# Reading an antibody interface with YbeY

A binder for this site on the bacterial endoribonuclease YbeY faces mixed chemistry. Leucines and aromatic rings lie beside exposed strand backbone and a cluster of charged side chains. Covering nonpolar surface is generally favorable, but polar groups stripped of water need new partners. Here an antibody Fv meets that problem one mutation at a time. All structures are computer models, and every effect on binding is predicted from them rather than measured.

Target sequence: MNSETFTITNKTKGALPSVPFAKIKDIAMGKGYSLSLVFIGERRSKKLNGSYRNKNKSTNVLSFTLDKKNGEIFITPAVVKKQTKKFGRNFQNLVAFLFIHGLMHLKGMDHGSTMERAEQKLRKQFGI

Starting Fv: VH: QVQLVQSGAEVKKPGSSVKVSCKASGGDFIISSISWVRQAPGQGLEYLGYILLLLDKTRYNQKFKGRVTITADKSTSTAYMELSSLRSEDTAVYYCARGELENGYFDYAAYWGQGTMVTVSS VL: DVVMTQSPLSLPVTLGQPASISCRSSQSLQFSETDSLLYWFQQRPGQSPRRLIYKASNLDSGVPDRFSGSGSGTDFTLKISRVEAEDVGVYYCMQSTSDPFTFGQGTKLEIK

Here is the predicted structure of the unmutated complex.
């Protein structure tokens, strides 16, 4: 069998939102791109963010490129739940929003108007 | 200053295992990639696999499927490579090599250890 | 596996003259508009490999500026503007676009 090109791992106690992660990933990155999506707690998020960005606090999403066709995205549901009011999005929608944002970073896009347009196009396609 | 110091040379019999250590100093071990590469006498370089410390993720060259295990101990800044079911063709110098994470992107093989000669003979 | 092909495999050079080593990959190594995941290493006799160039054209710290890398896509070149005695050794290219990471066969540089 061809190796799995999308995996979801939940390292939290909460249920995952009903988001079409696989479809979003395939459209954004192509079916041949290997993505690992991991849901983590705040302690793990704080460790990753501290080690990588020198920021001793948790964050909502982190993306890492392993090679041309391999990436990982970490989402911290506890942080996302705290931010629903700020973003004006319910939990499920905000998770999808942040997942799309993480995918654009994996494509090598820097923050700016090009990334914003790509994000908006993909969100529109999925009603996010 | 980044340094990688490997364990000493080993002579092994066919069918046994070898475990080579690679102690890192300097830099930030947690954001490192540690790769293992071998070189048979008079031959080129061949990748065995690597470990990404921040993500606790390992990747292996499928040529060595089931025979290579790469691990690390973050508390001692030491990576390990174990090769099992040794054959005479596994006789080689085994290197560890270190890269670092930059801007969400892992780098590879920027700094190399001194090498560990593993000789497999009956 | 991505196949990396170097030429020449043997490169005798007169001291002080330029040297050029070619590396061709079986697949594009382009990661972004500017970055190719291609690396150059030098292995002096009896020593460990040393990385010279990362992402096709970026010189590592402490590497003399007589070394330069160029190319994109599938075709890459390492150049030494003036060969010195200490440059004797084997030079390898490597790709990191897909598993397993692979090296070229090596180019042995000798002073004639």

Numbering is sequential along each chain. Binder residues are marked VH or VL, and all others belong to the target. Each mutant is made from and compared with the template, the best design so far.

## VH L55N

What happens when this CDR-H2 leucine becomes a polar amide?

Result: Predicted affinity decreases. VH L55 rests against target F64 and F74, rings that probably suit leucine better than asparagine. The mutant cannot be placed reliably, so its contacts are unknown.

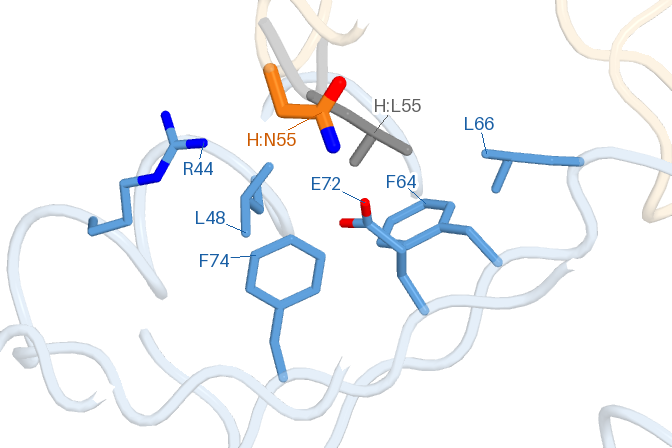
VH L55N overlaid on the template's pose near F64 and F74, with the old side chain gray, the new one orange and target residues blue. Each close-up shows one of several predicted models, with close polar atoms joined by dashes; some don't hold up in repeat predictions, and the text doesn't count them.

## VH L55Y

How does an aromatic ring fare at the same position?

Result: Computed binding goes down. Again the model gives no trustworthy pose. Taken with asparagine, tyrosine suggests that the surface at F64 and F74 favors both leucine's size and its nonpolar character.

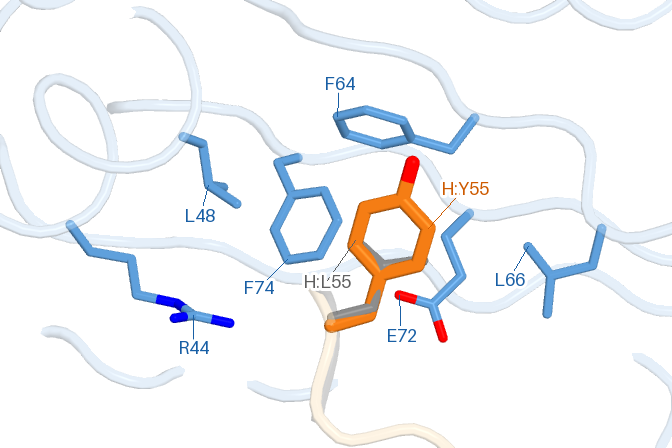
VH L55Y overlaid on the template's pose near target F64, L66 and F74.

## VL T97V

Does exchanging a hydroxyl for a methyl matter in CDR-L3?

Result: The mutation is predicted to stabilize the complex and joins the template. Both residues lie against target K68 and form a backbone-to-backbone hydrogen bond with it. Valine keeps threonine's branched shape and may better match the hydrocarbon part of the lysine.

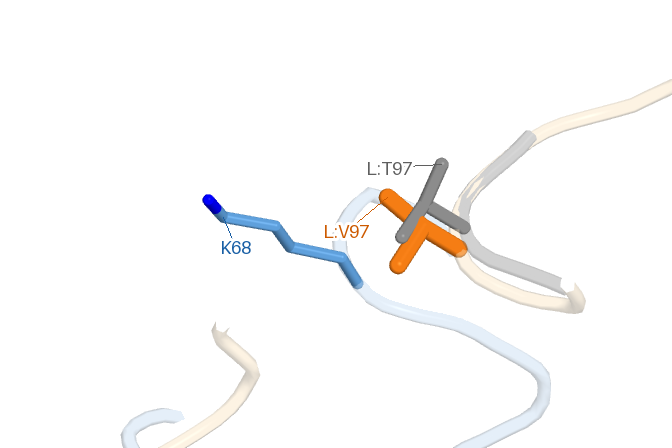
VL T97V beside target K68.

## VL D99L

What follows when leucine replaces an acid in CDR-L3?

Result: Predicted affinity increases greatly, and the mutation is carried forward. VL D99 sits near target D67, a like charge, whereas leucine only grazes it. VH R59 gains a salt bridge to D67 and packing against N70, although VH D56 loses its bridge to R44. Relief of repulsion and the new charge pairing probably matter more than leucine's own contact.

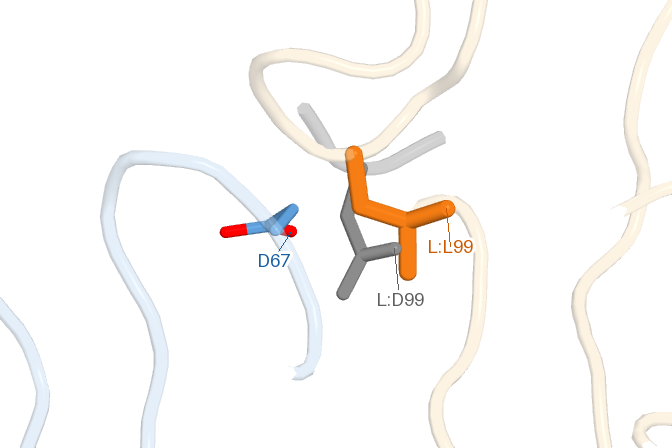
VL D99L beside target D67.

## VH N103W

What does tryptophan do at this CDR-H3 position?

Result: It is predicted to destabilize the complex. The backbone of VH N103 hydrogen-bonds to target Y52. Tryptophan loses that bond and leans on N54 instead, apparently an inadequate exchange.

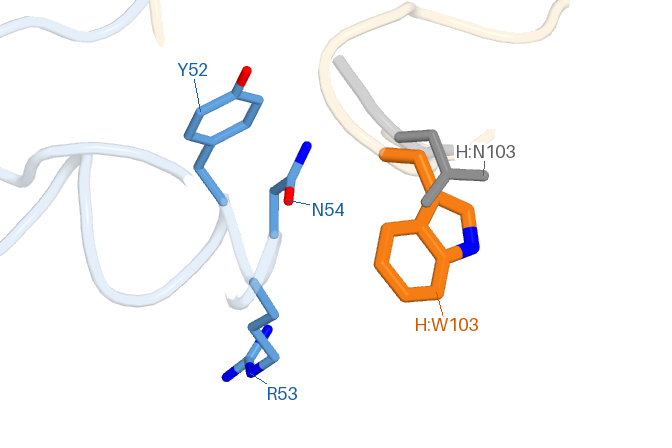
VH N103W with target Y52, R53 and N54.

## VL Q30F

How does phenylalanine compare with glutamine in CDR-L1?

Result: Computed binding falls. The backbone hydrogen bond to target K68 persists, so the contacts do not explain the loss. The ring may be left exposed with nothing to cover.

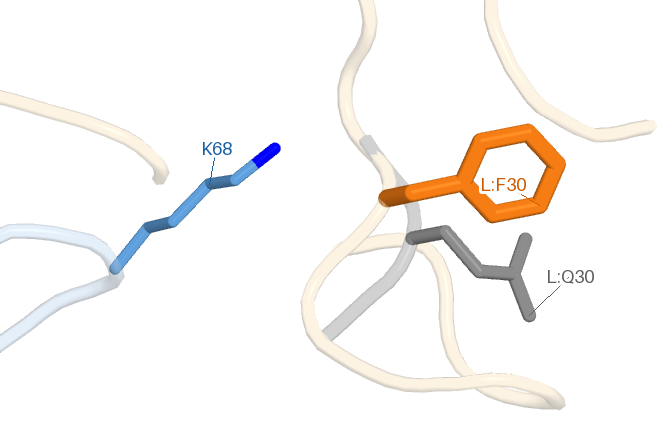
VL Q30F beside target K68.

## VH N103L

What if the CDR-H3 asparagine becomes leucine, similar in size but nonpolar?

Result: Predicted affinity decreases sharply. The backbone bond to target Y52 survives, and VH R59 loses its packing against N70, which hardly explains so large a drop. Since tryptophan also fares poorly, the loop may depend on asparagine's polarity or conformational preferences.

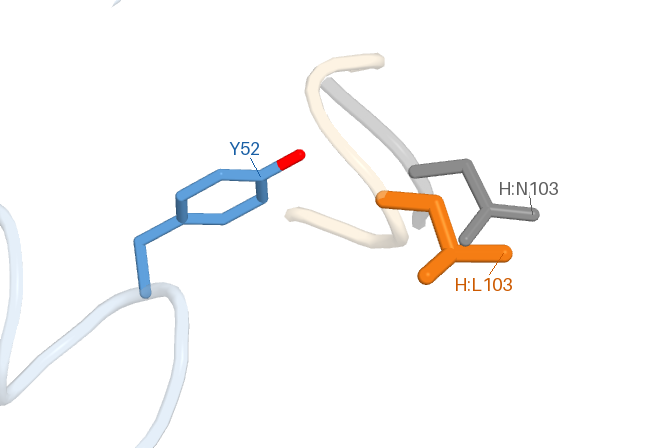
VH N103L beside target Y52.

## VH L54F

What is the effect of enlarging this CDR-H2 leucine to phenylalanine?

Result: Computed binding goes down. Leucine contacts target L48 and F64. The ring keeps both and adds Y52, while VH R59 stops packing against N70. The extra bulk may shift the loop unfavorably despite reaching more of the target.

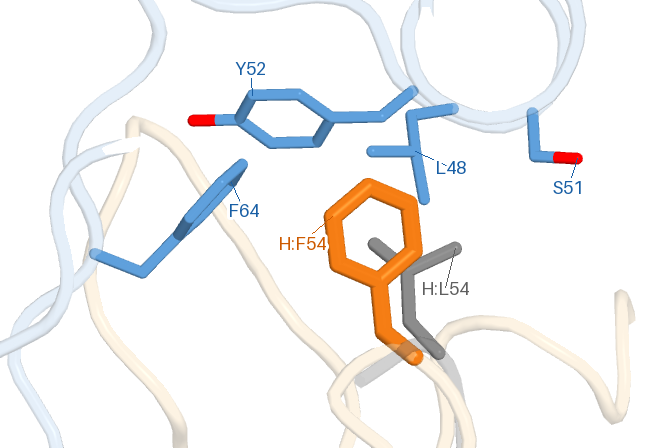
VH L54F among target L48, S51, Y52 and F64.

## VH R59H

How does histidine compare with arginine in CDR-H2?

Result: The mutation is predicted to destabilize the complex severely. Arginine forms a salt bridge with target D67 and lies against N70, while histidine holds no lasting contact. VH F106 also gains packing with L66 but loses F64 and its backbone bond to T65, suggesting that the disturbance spreads to CDR-H3.

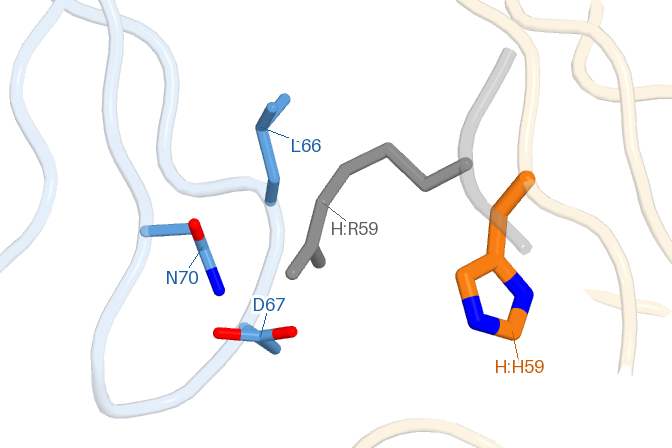
VH R59H with target L66, D67 and N70.

## VH R59S

And what does a small, polar serine do there?

Result: Predicted affinity decreases. Serine likewise gives up D67 and N70, but without the changes in CDR-H3, which may explain its milder penalty. It probably lacks the reach and charge needed to engage D67.

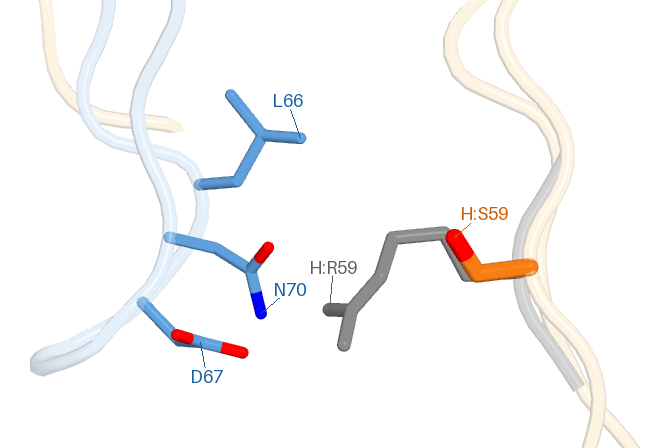
VH R59S with target L66, D67 and N70.

## VH L52W

What happens when tryptophan takes this CDR-H2 position?

Result: Computed binding drops steeply. Leucine sits against target L66, whereas tryptophan meets E72 and F74. VH L54 and VH L55 both lose F64, and VH K57 loses L66. New contacts from VH F106 to L66 and VL S32 to G108 apparently cannot offset the disrupted nonpolar packing.

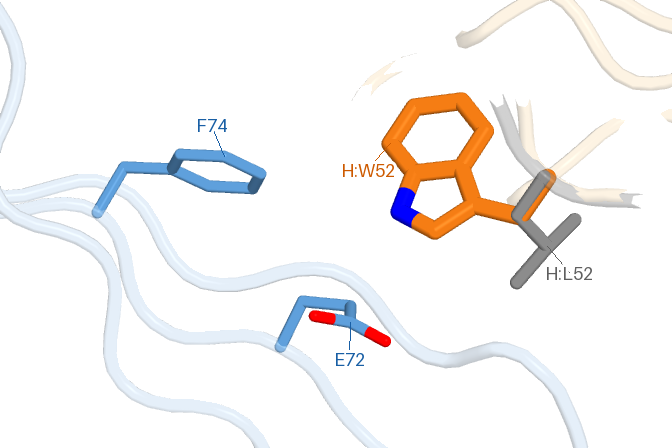
VH L52W near target E72 and F74, with the template overlaid on the mutant's pose.

## VH Y105M

How does flexible methionine compare with tyrosine in CDR-H3?

Result: Computed binding goes up, and this mutant becomes the template. Tyrosine contacts target T65 and hydrogen-bonds to the backbone of H105. Methionine keeps only the T65 contact. It may fit more easily, though the contacts alone do not account for the gain.

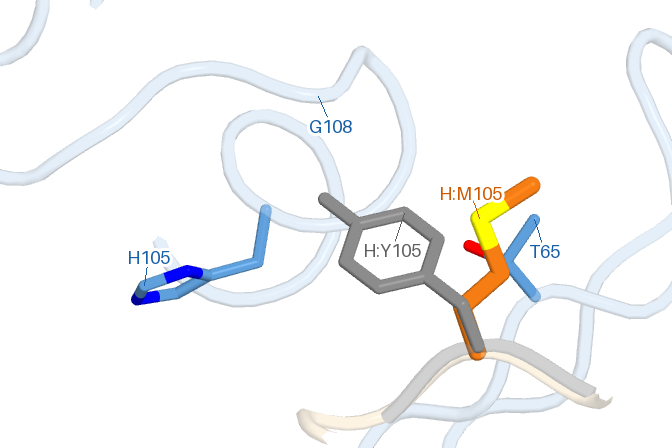
VH Y105M with target T65, H105 and G108.

## VH R59H alongside VH M105

How does histidine fare now that the template carries methionine in CDR-H3?

Result: Predicted affinity decreases, though less than before. The salt bridge to target D67 disappears, and histidine finds no steady partner. The backbone hydrogen bond to K68 also passes from VL Q30 to VL F31. The missing bridge, common to every replacement of VH R59, is the likeliest cause.

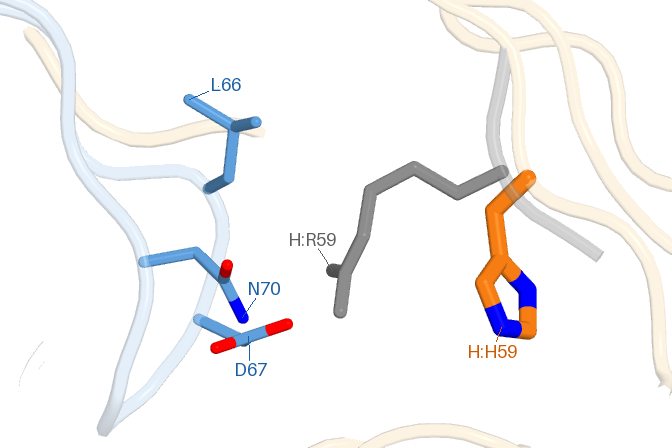
VH R59H near target L66, D67 and N70.

## VH G104L

What comes of giving this CDR-H3 glycine a side chain?

Result: Leucine is predicted to destabilize the complex. It keeps the backbone bond to target T65 but trades the one to Y52 for packing against Y52 and F64. VH I31 also gains contact with Y52, and VH D56 regains its bridge to R44. The lost bond, or strain where glycine bends freely, may outweigh these additions.

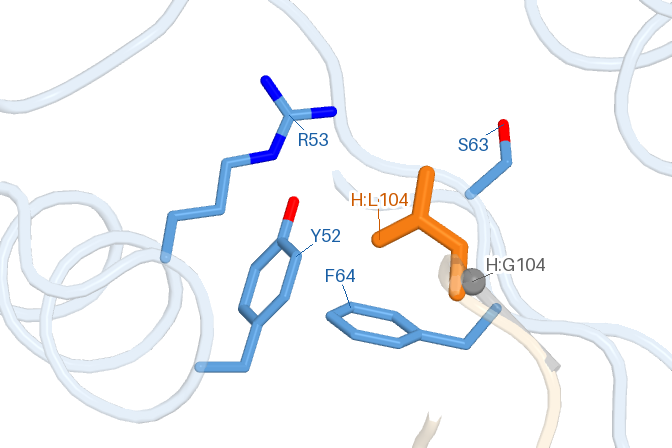
VH G104L among target Y52, R53, S63 and F64.

## VL Q30R

Does a positive charge matter at this CDR-L1 position?

Result: Predicted affinity is essentially unchanged, and the template keeps glutamine. The backbone bond to target K68 remains, while VH L55 loses contact with E72. Given the phenylalanine outcome, this position seems to prefer a flexible polar side chain, whether neutral or positive.

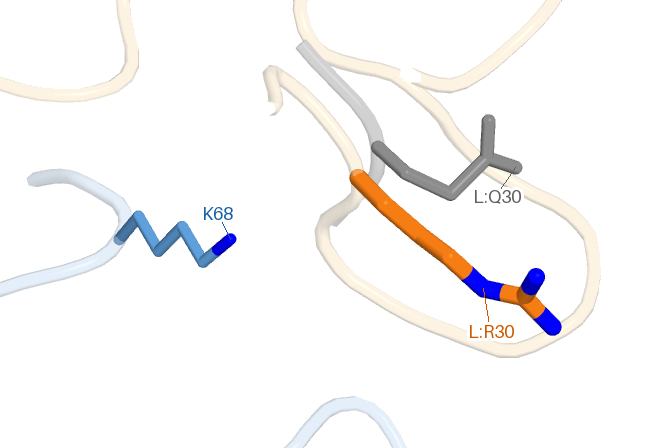
VL Q30R beside target K68.

## VH Y50L

What happens when this CDR-H2 tyrosine shrinks to leucine?

Result: Computed binding goes down markedly. Tyrosine only brushes target L66 and D67, and leucine makes no persistent contact. VH R59 loses its salt bridge to D67, the VL L99 backbone bonds to D67, and the K68 bond moves from VL Q30 to VL F31. The ring may act as a support that positions VH R59.

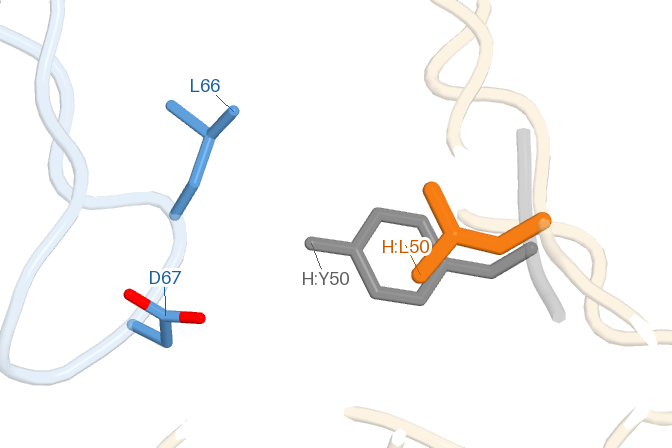
VH Y50L near target L66 and D67.

## VL T97V, VL D99L and VH Y105M together

The best design of the series carries these three mutations. Its predicted affinity is far higher than that of the starting Fv, and its interface is modelled with moderate confidence.

Final Fv: VH: QVQLVQSGAEVKKPGSSVKVSCKASGGDFIISSISWVRQAPGQGLEYLGYILLLLDKTRYNQKFKGRVTITADKSTSTAYMELSSLRSEDTAVYYCARGELENGMFDYAAYWGQGTMVTVSS VL: DVVMTQSPLSLPVTLGQPASISCRSSQSLQFSETDSLLYWFQQRPGQSPRRLIYKASNLDSGVPDRFSGSGSGTDFTLKISRVEAEDVGVYYCMQSVSLPFTFGQGTKLEIK

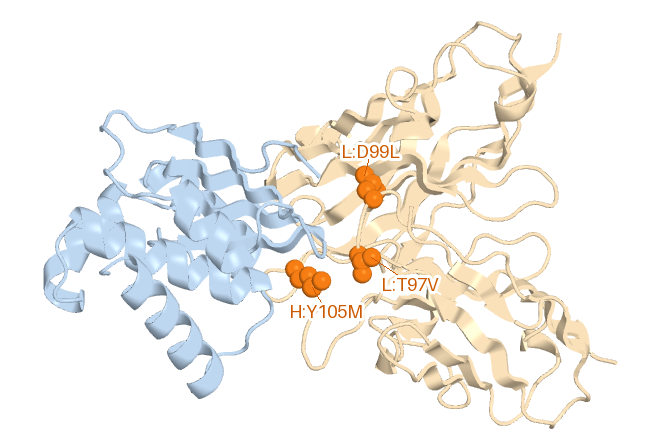
The final complex, with the target pale blue, the binder pale orange and the side chains changed from the start as orange spheres.

## What this target wants from a binder

The predictions favor medium-sized nonpolar side chains over target L48, F64, L66 and F74, supplied by VH L52, VH L54 and VH L55. VH L101, never varied here, covers Y52 and F64.

At the acidic residues, they favor long, positive partners: VH R59 for D67, apparently supported by VH Y50, with uncharged leucine at VL 99. The untested VH K57 pairs with E72.

Backbone hydrogen bonds tie VH G104 and VH F106 to T65, and VL Q30 and VL V97 to K68. Around these, the models prefer asparagine at VH 103, glycine at VH 104, methionine at VH 105, valine at VL 97 and a polar residue at VL 30.

For predicted affinity, avoid an acid facing D67, aromatic replacements for the CDR-H2 leucines, shorter side chains at VH 50 or VH 59, and bulky nonpolar groups at VH 103 or VH 104.